# Editing an antibody Fv against YdfG

The target is the NADP-dependent 3-hydroxy acid dehydrogenase YdfG from unclassified Muribaculaceae.

Target sequence: MNILIIGATSGIGHCLWKYYVAKDHNVIVTGRRKELLENMAKNFPEHTHAILCDISHTKLLDNALASIIHKYGQIDLAIVCAGIGELNPNLDVETELSTLSVNVMGWANAVASIYRVFERQKSGHLVTVTSVQPSAIAY

Starting Fv, with heavy and light chains each numbered sequentially: VH: EVQLVESGGGLVQPGGSLRLSCAASGFTFSRYPLSWVRQAPGKGLEWVSLITVRGNTDYADSVKGRFIISRDNSKNTLYLQMNSLRAEDTAVYYCAREHLIFGFAVWGQGTTVTVSS VL: DIQLTQSPSFLSASVGDRVTITCRASQGIDIFLAWYQQKPGKAPKLLIYGASFLQSGVPSRFSGSGSGTEFKLTISSLQPEDFATYYCQQDYNPSRLTFGQGTRLEIK

The two are predicted to dock like this:
Amino acid sequence: MNILIIGATSGIGHCLWKYYVAKDHNVIVTGRRKELLENMAKNFPEHTHAILCDISHTKLLDNALASIIHKYGQIDLAIVCAGIGELNPNLDVETELSTLSVNVMGWANAVASIYRVFERQKSGHLVTVTSVQPSAIAY
Amino acid sequence: EVQLVESGGGLVQPGGSLRLSCAASGFTFSRYPLSWVRQAPGKGLEWVSLITVRGNTDYADSVKGRFIISRDNSKNTLYLQMNSLRAEDTAVYYCAREHLIFGFAVWGQGTTVTVSS
Amino acid sequence: DIQLTQSPSFLSASVGDRVTITCRASQGIDIFLAWYQQKPGKAPKLLIYGASFLQSGVPSRFSGSGSGTEFKLTISSLQPEDFATYYCQQDYNPSRLTFGQGTRLEIK
């Protein structure tokens, strides 16, 4: 399968990446953390395809998806793991209020781009994962 | 080990034809798009053609209508049929494996095509 | 077609130097750029993909940067084995790939 994971550098996204590469699938991993993406691609160079992409950058994501479809024919599974808090690792006061707005729009834009791809394909599965920190102590 | 090995190069007269082969091993051939890239003596790299996973083809303008890229997934082999050859087609021809949307991670050693009277 | 122009076309430098090669695209190509090293008589070797990701097995002295229309390949401390020709390549148009004209690096 050709699998897209948005928010693949941490949490559930990273675990899903390891699971699918171990099962010999092609996994496209996106995120904002270059060094983490680079290490993922180096660890599984035959099955991991890294894209440095802000989820809100619709043009880049659309162009990347179009190139994948052109060369590989389809995307079978897309997993959106980016939660609101995970899209802004620098949690300063001025950024926190605007972060909720930008992350919702970024998430919605990514889902819309993927939906357009699957609508054209007449196939594909979109999974959205809301990551809530399971430990109340960590709050 | 992941390998690509080209063969079929040689000397051919202008207007002639030649078929290049690229034998693949060490990876699931059918899962990857593949390209031919050429390099004329003392010159830079020139992309020639691409075949997608589904068998769709793309060509550089300089070869369109004369060259035909194809693949046989049962034989793990990429082909380039070159027709109506010209002196400017003289080059080393490489097959290369694309790794999704970024670059050619695997290259063959190249095979030399010389078009001369 | 998207034209890639490299500068300089030729570079001479000493072992230990920091070297920078620039690639400019005729239109915006986001991050869809790769860098290759080619030694005489050998196939090209992928160094950098997606503008900035280091390919597996490539020394960490190589780095890539840029997006849009201007990209740079940097060698932080030049080694004798880095004598080669370097090419950039765009994959923004997946049906019409192009290479830069090349930069020949000679070591003094």

Every structure and outcome here is a model's prediction, not an experimental finding.

## Round 1: heavy T52K and F102V

Provided heavy T52K and F102V are present, the binder's hold is predicted to loosen greatly. In the starting design, heavy Thr52 rests against target Lys71, and heavy Phe102 against target Ile51. The variant has no reliable pose. Placing lysine beside lysine may cause repulsion, and valine may fall short of Ile51, but the effects cannot be separated. The start remains the running best.

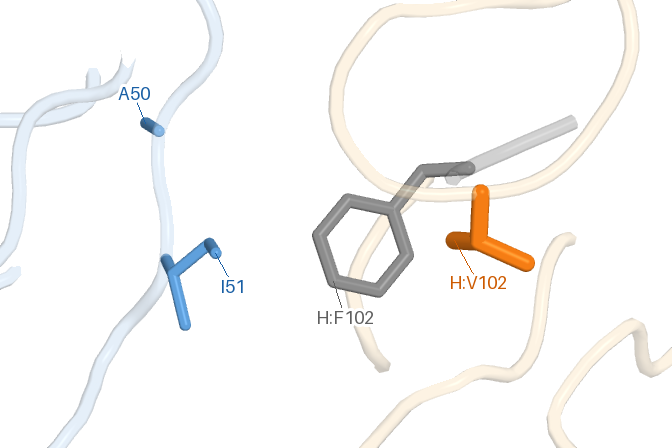
Heavy F102V overlaid on the earlier pose near target Ala50 and Ile51, with the old side chain gray, the new orange and the target blue. The close-ups each come from a single predicted structure, whose polar contacts are dashed; the discussion ignores those that don't recur across predictions.

## Round 2: heavy P33V

With heavy P33V, predicted binding weakens sharply. Pro33, in CDR-H1, lies against target Lys71 and Tyr72, whereas the variant cannot be placed with confidence. Valine is also small and nonpolar, so proline's ring shape or backbone restraint probably matters. The edit is dropped.

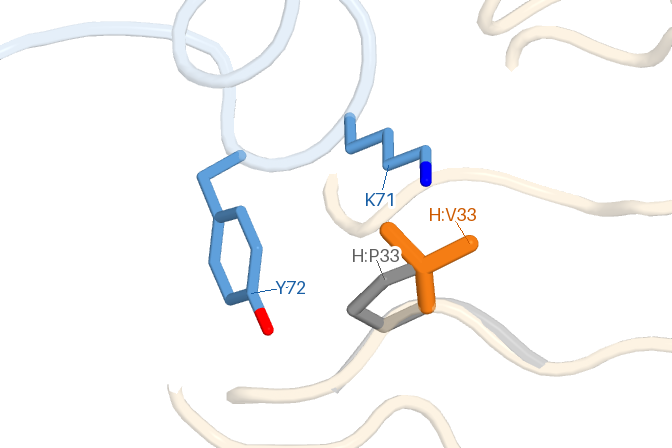
Heavy P33V overlaid on the earlier pose, with target Lys71 and Tyr72.

## Round 3: heavy R97N and L100D

Heavy R97N and L100D render the binder far less potent at binding in the model. In CDR-H3, Arg97 forms a salt bridge with target Glu46, and Leu100 nestles among target Ile28, His49, Ile68 and Tyr72. Asn97 keeps no lasting contact, and Asp100 only grazes target Ala50. The pose shifts, and CDR-H1 loses hydrogen bonds. Breaking a charge pair and offering a carboxylate to a largely nonpolar pocket are both plausible costs. Neither edit is kept.

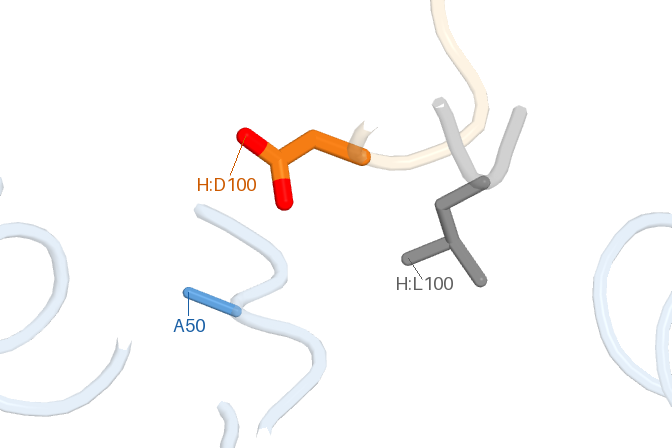
Heavy L100D near target Ala50, with the earlier binder overlaid on the variant's pose.

## Round 4: light I31R and Y92F

Light I31R and Y92F make predicted binding stronger. In CDR-L1, Ile31 touches target Leu52 and Leu60, while arginine retains only Leu52. In CDR-L3, Phe92 still leans on target Asn63 but lacks tyrosine's hydrogen bond to it. These losses do not explain the gain. The pair enters the running best.

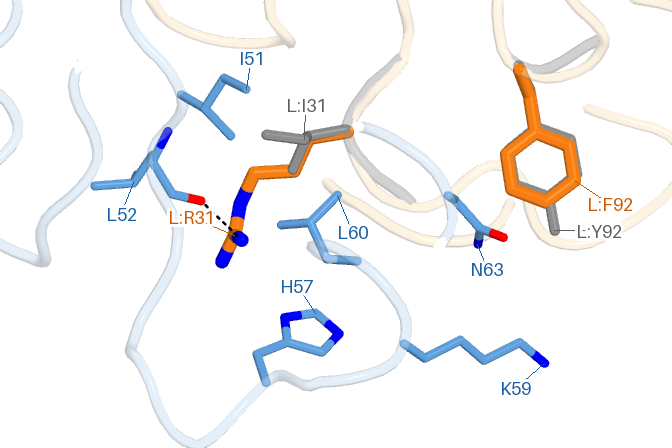
Light I31R and Y92F, with target Leu52, Leu60 and Asn63.

## Round 5: heavy L100F

There is reason to expect that heavy L100F makes binding neither much stronger nor much weaker. Phenylalanine meets the same pocket residues as leucine and preserves the backbone hydrogen bond to target Tyr72. Heavy Ile101 gains contact with that tyrosine, while heavy His99 loses hydrogen bonds to the target backbone, perhaps an even trade. The running best keeps leucine.

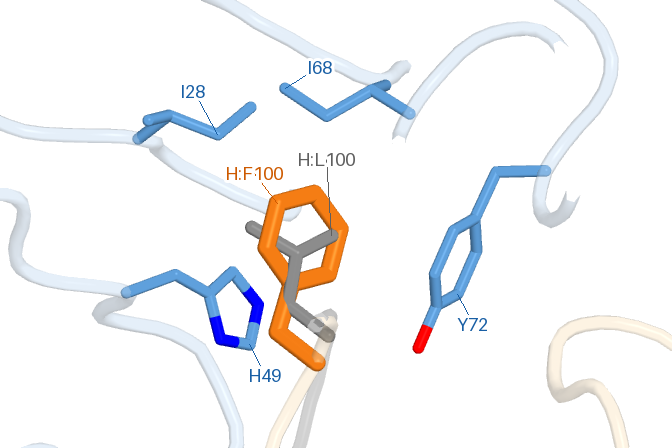
Heavy L100F among target Ile28, His49, Ile68 and Tyr72.

## Round 6: light F53M

Once light F53M is in place, the binder is predicted to bind more tightly. In CDR-L2, methionine keeps phenylalanine's contacts with target Lys34, Leu37, Glu38 and Leu52 but releases Ala50 and Ile51. Light Asp30 switches its hydrogen bond from target Asn63 to His57, and light Arg31 and Pro94 lose some packing. A flexible, unbranched chain may fit between this helix and strand more comfortably than a rigid ring. The edit is carried forward.

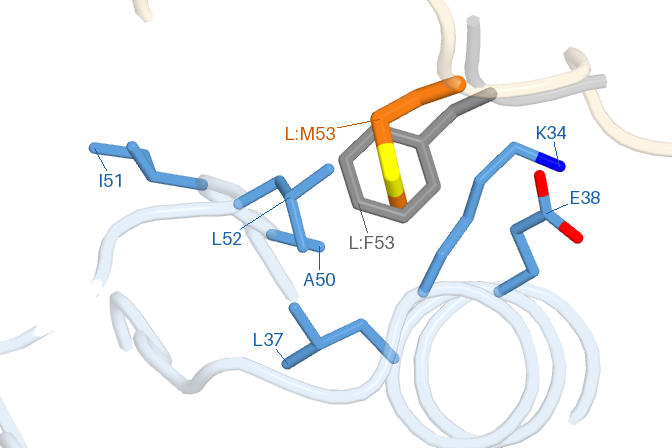
Light F53M with target Lys34, Leu37, Glu38, Ala50, Ile51 and Leu52.

## Round 7: heavy I101E and light S56T

Provided heavy I101E and light S56T are present, the binder's hold is expected to loosen. Heavy Ile101 covers target Ile51, Ala64, Ser67 and Ile68. Glutamate leaves that patch for target His49 and a hydrogen bond to the Ala50 backbone. Light Thr56 meets target Lys42 more fully than serine does. Uncovering the mostly nonpolar patch is the likelier cost, though it is not isolated. Both edits are dropped.

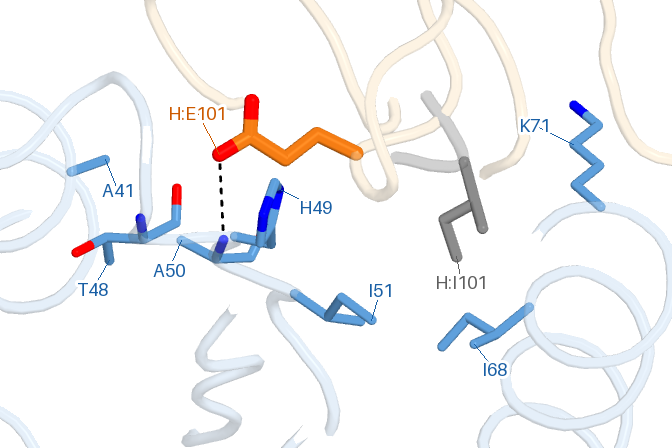
Heavy I101E with target His49, Ala50, Ile51 and Ile68.

## Round 8: heavy F27N and H99L

With heavy F27N and H99L, computed binding holds roughly steady. Phe27 only brushes target Glu46, and asparagine makes no stable contact. Leu99 gives up histidine's hydrogen bond to the target Thr48 backbone and scarcely reaches target Tyr72. Neighbors may compensate: heavy Thr28 bonds to Glu46 as heavy Tyr32 releases that side chain, and heavy Arg31 pairs with target Asp24. The running best is unchanged.

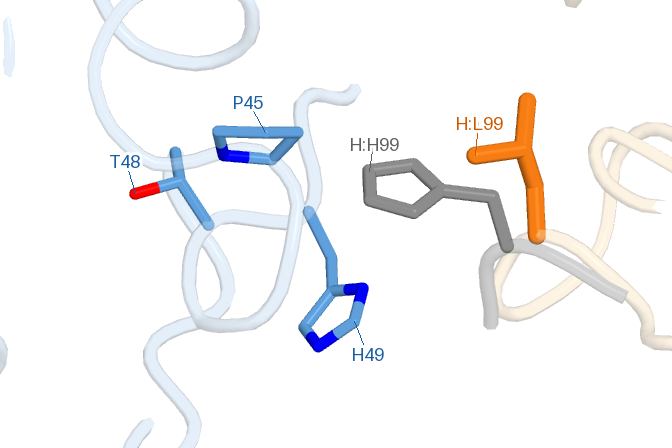
Heavy H99L with target Pro45, Thr48 and His49.

## Round 9: heavy V53L and light R31I

Heavy V53L and light R31I render the modelled binder less potent at binding. In CDR-H2, leucine preserves valine's backbone hydrogen bond with target Lys71 and its contact with Tyr72. Light Arg31 by now donates a hydrogen bond to the target Leu52 backbone, whereas isoleucine touches Leu60 instead. Together with round 4, this suggests a preference for arginine, although neither round changes it alone. Both edits are discarded.

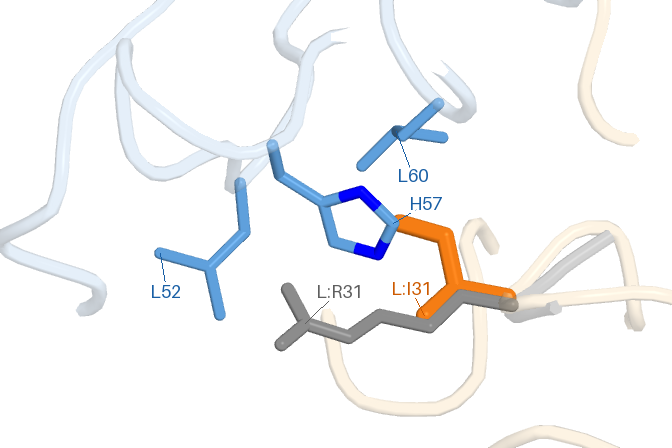
Light R31I with target Leu52, His57 and Leu60.

## Round 10: heavy R54K and L100W

Heavy R54K and L100W make little difference to predicted binding. Lys54 stays against target Gly73 but loses arginine's hydrogen bonds to that residue's backbone and to Gln74. Trp100 retains leucine's contacts, reaches target Asn2 and Asn26, and hydrogen-bonds to His49. The pocket apparently accepts a large ring, though gains and losses may cancel. Neither edit is kept.

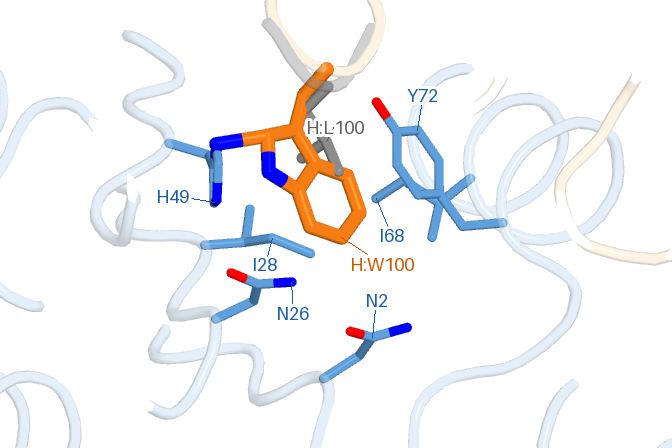
Heavy L100W among target Asn2, Asn26, Ile28, His49, Ile68 and Tyr72.

## Round 11: heavy T52Y and light M53I

There is reason to expect that heavy T52Y and light M53I make binding much weaker. The Fv docks differently. Heavy residue 52 moves from target His70 and Lys71 to Arg120, Gln121 and Lys122, while light residue 53 leaves the target Leu37 region for Lys59, Asp62 and Asn63. Tyrosine's bulk or isoleucine's branching may obstruct the original fit. The running best stands.

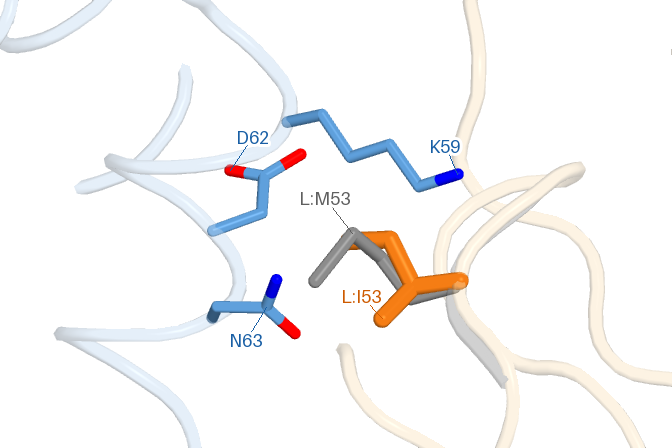
Light M53I near target Lys59, Asp62 and Asn63, with the earlier binder overlaid on the variant's pose.

## Round 12: light D30N and L54D

Once light D30N and L54D are in place, the binder is predicted to bind much as before. Asn30 still touches target Leu60 but loses the hydrogen bond to His57, and light Arg31 loses its bond to target Leu52. Asp54 keeps leucine's backbone hydrogen bond to target Glu38 while bringing a like charge close, which solvent may screen. Neither edit is carried forward.

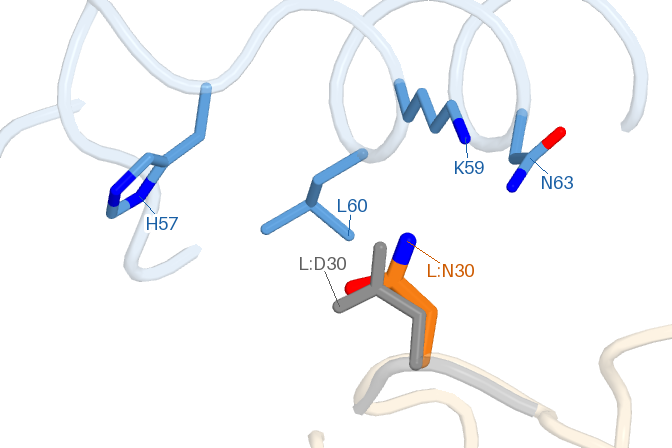
Light D30N with target His57, Lys59, Leu60 and Asn63.

## Round 13: light D91W

Provided light D91W is present, the binder's modelled hold loosens greatly. Asp91, in CDR-L3, forms a salt bridge with target Lys71. Tryptophan instead meets target Tyr19 in a different pose. Lost charge, added bulk or both could be responsible. Aspartate stays.

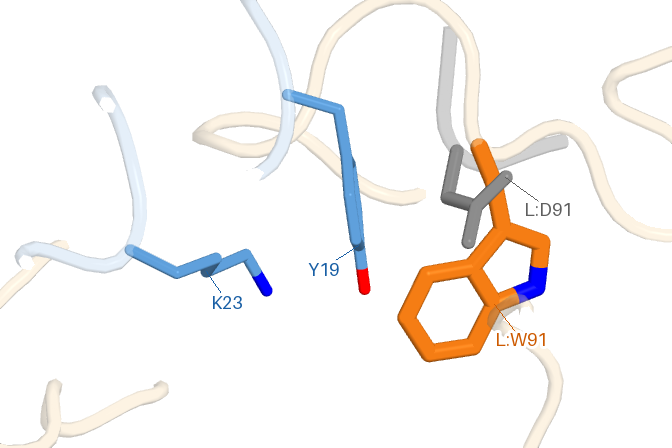
Light D91W near target Tyr19 and Lys23, with the earlier binder overlaid on the variant's pose.

## Round 14: heavy E98D and L100F

With heavy E98D and L100F, predicted binding improves. The shorter Asp98 preserves glutamate's packing and salt bridge with target Lys71, and Phe100 preserves leucine's pocket contacts. Light Asp91 loses its own bridge to Lys71, so the contacts offer no clear explanation. L100F alone is neutral in round 5, hinting at a role for E98D or the combination, but that earlier design lacks light Met53. Both edits are kept.

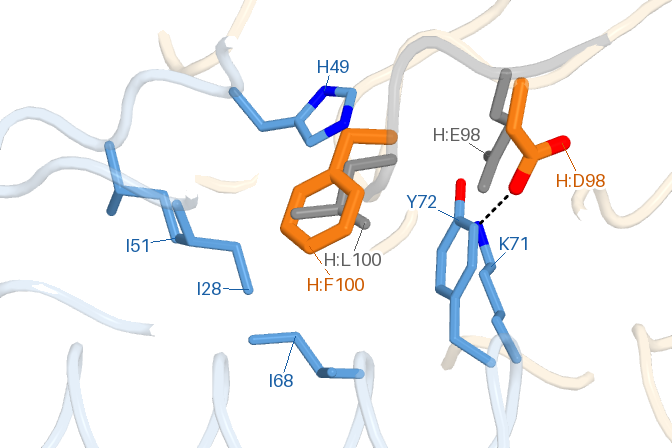
Heavy E98D and L100F with target Ile28, His49, Ile68, Lys71 and Tyr72.

## The resulting design

The round 14 design is the best overall, with predicted binding far better than the start. It carries heavy E98D and L100F and light I31R, F53M and Y92F.

Final sequence: VH: EVQLVESGGGLVQPGGSLRLSCAASGFTFSRYPLSWVRQAPGKGLEWVSLITVRGNTDYADSVKGRFIISRDNSKNTLYLQMNSLRAEDTAVYYCARDHFIFGFAVWGQGTTVTVSS VL: DIQLTQSPSFLSASVGDRVTITCRASQGIDRFLAWYQQKPGKAPKLLIYGASMLQSGVPSRFSGSGSGTEFKLTISSLQPEDFATYYCQQDFNPSRLTFGQGTRLEIK

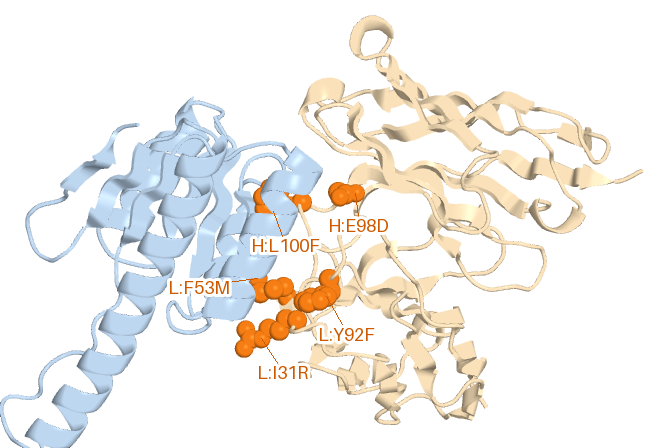
The final complex, with the target pale blue, the binder pale orange and side chains that differ from the start as orange spheres.

## What the target wants

The predictions favor a nonpolar CDR-H3 tip. Heavy position 100 fills the pocket of target Ile28, His49, Ile68 and Tyr72, where leucine, phenylalanine and tryptophan all fit, and heavy Ile101 and Phe102 cover the adjoining surface. Charge pairs flank this core, with an acid at heavy 98 facing target Lys71 and heavy Arg97 facing target Glu46. Compact heavy Pro33 and Thr52 also lie against Lys71.

On the light chain, the clearest predicted gain is methionine over phenylalanine at 53. Arg31 and Phe92 are favored as a pair, while positions 30 and 54 appear tolerant.

The predictions argue directly against valine at heavy 33 and tryptophan at light 91. Less certainly, because the evidence comes from paired edits, they disfavor acids at heavy 100 or 101 and long or bulky side chains at heavy 52.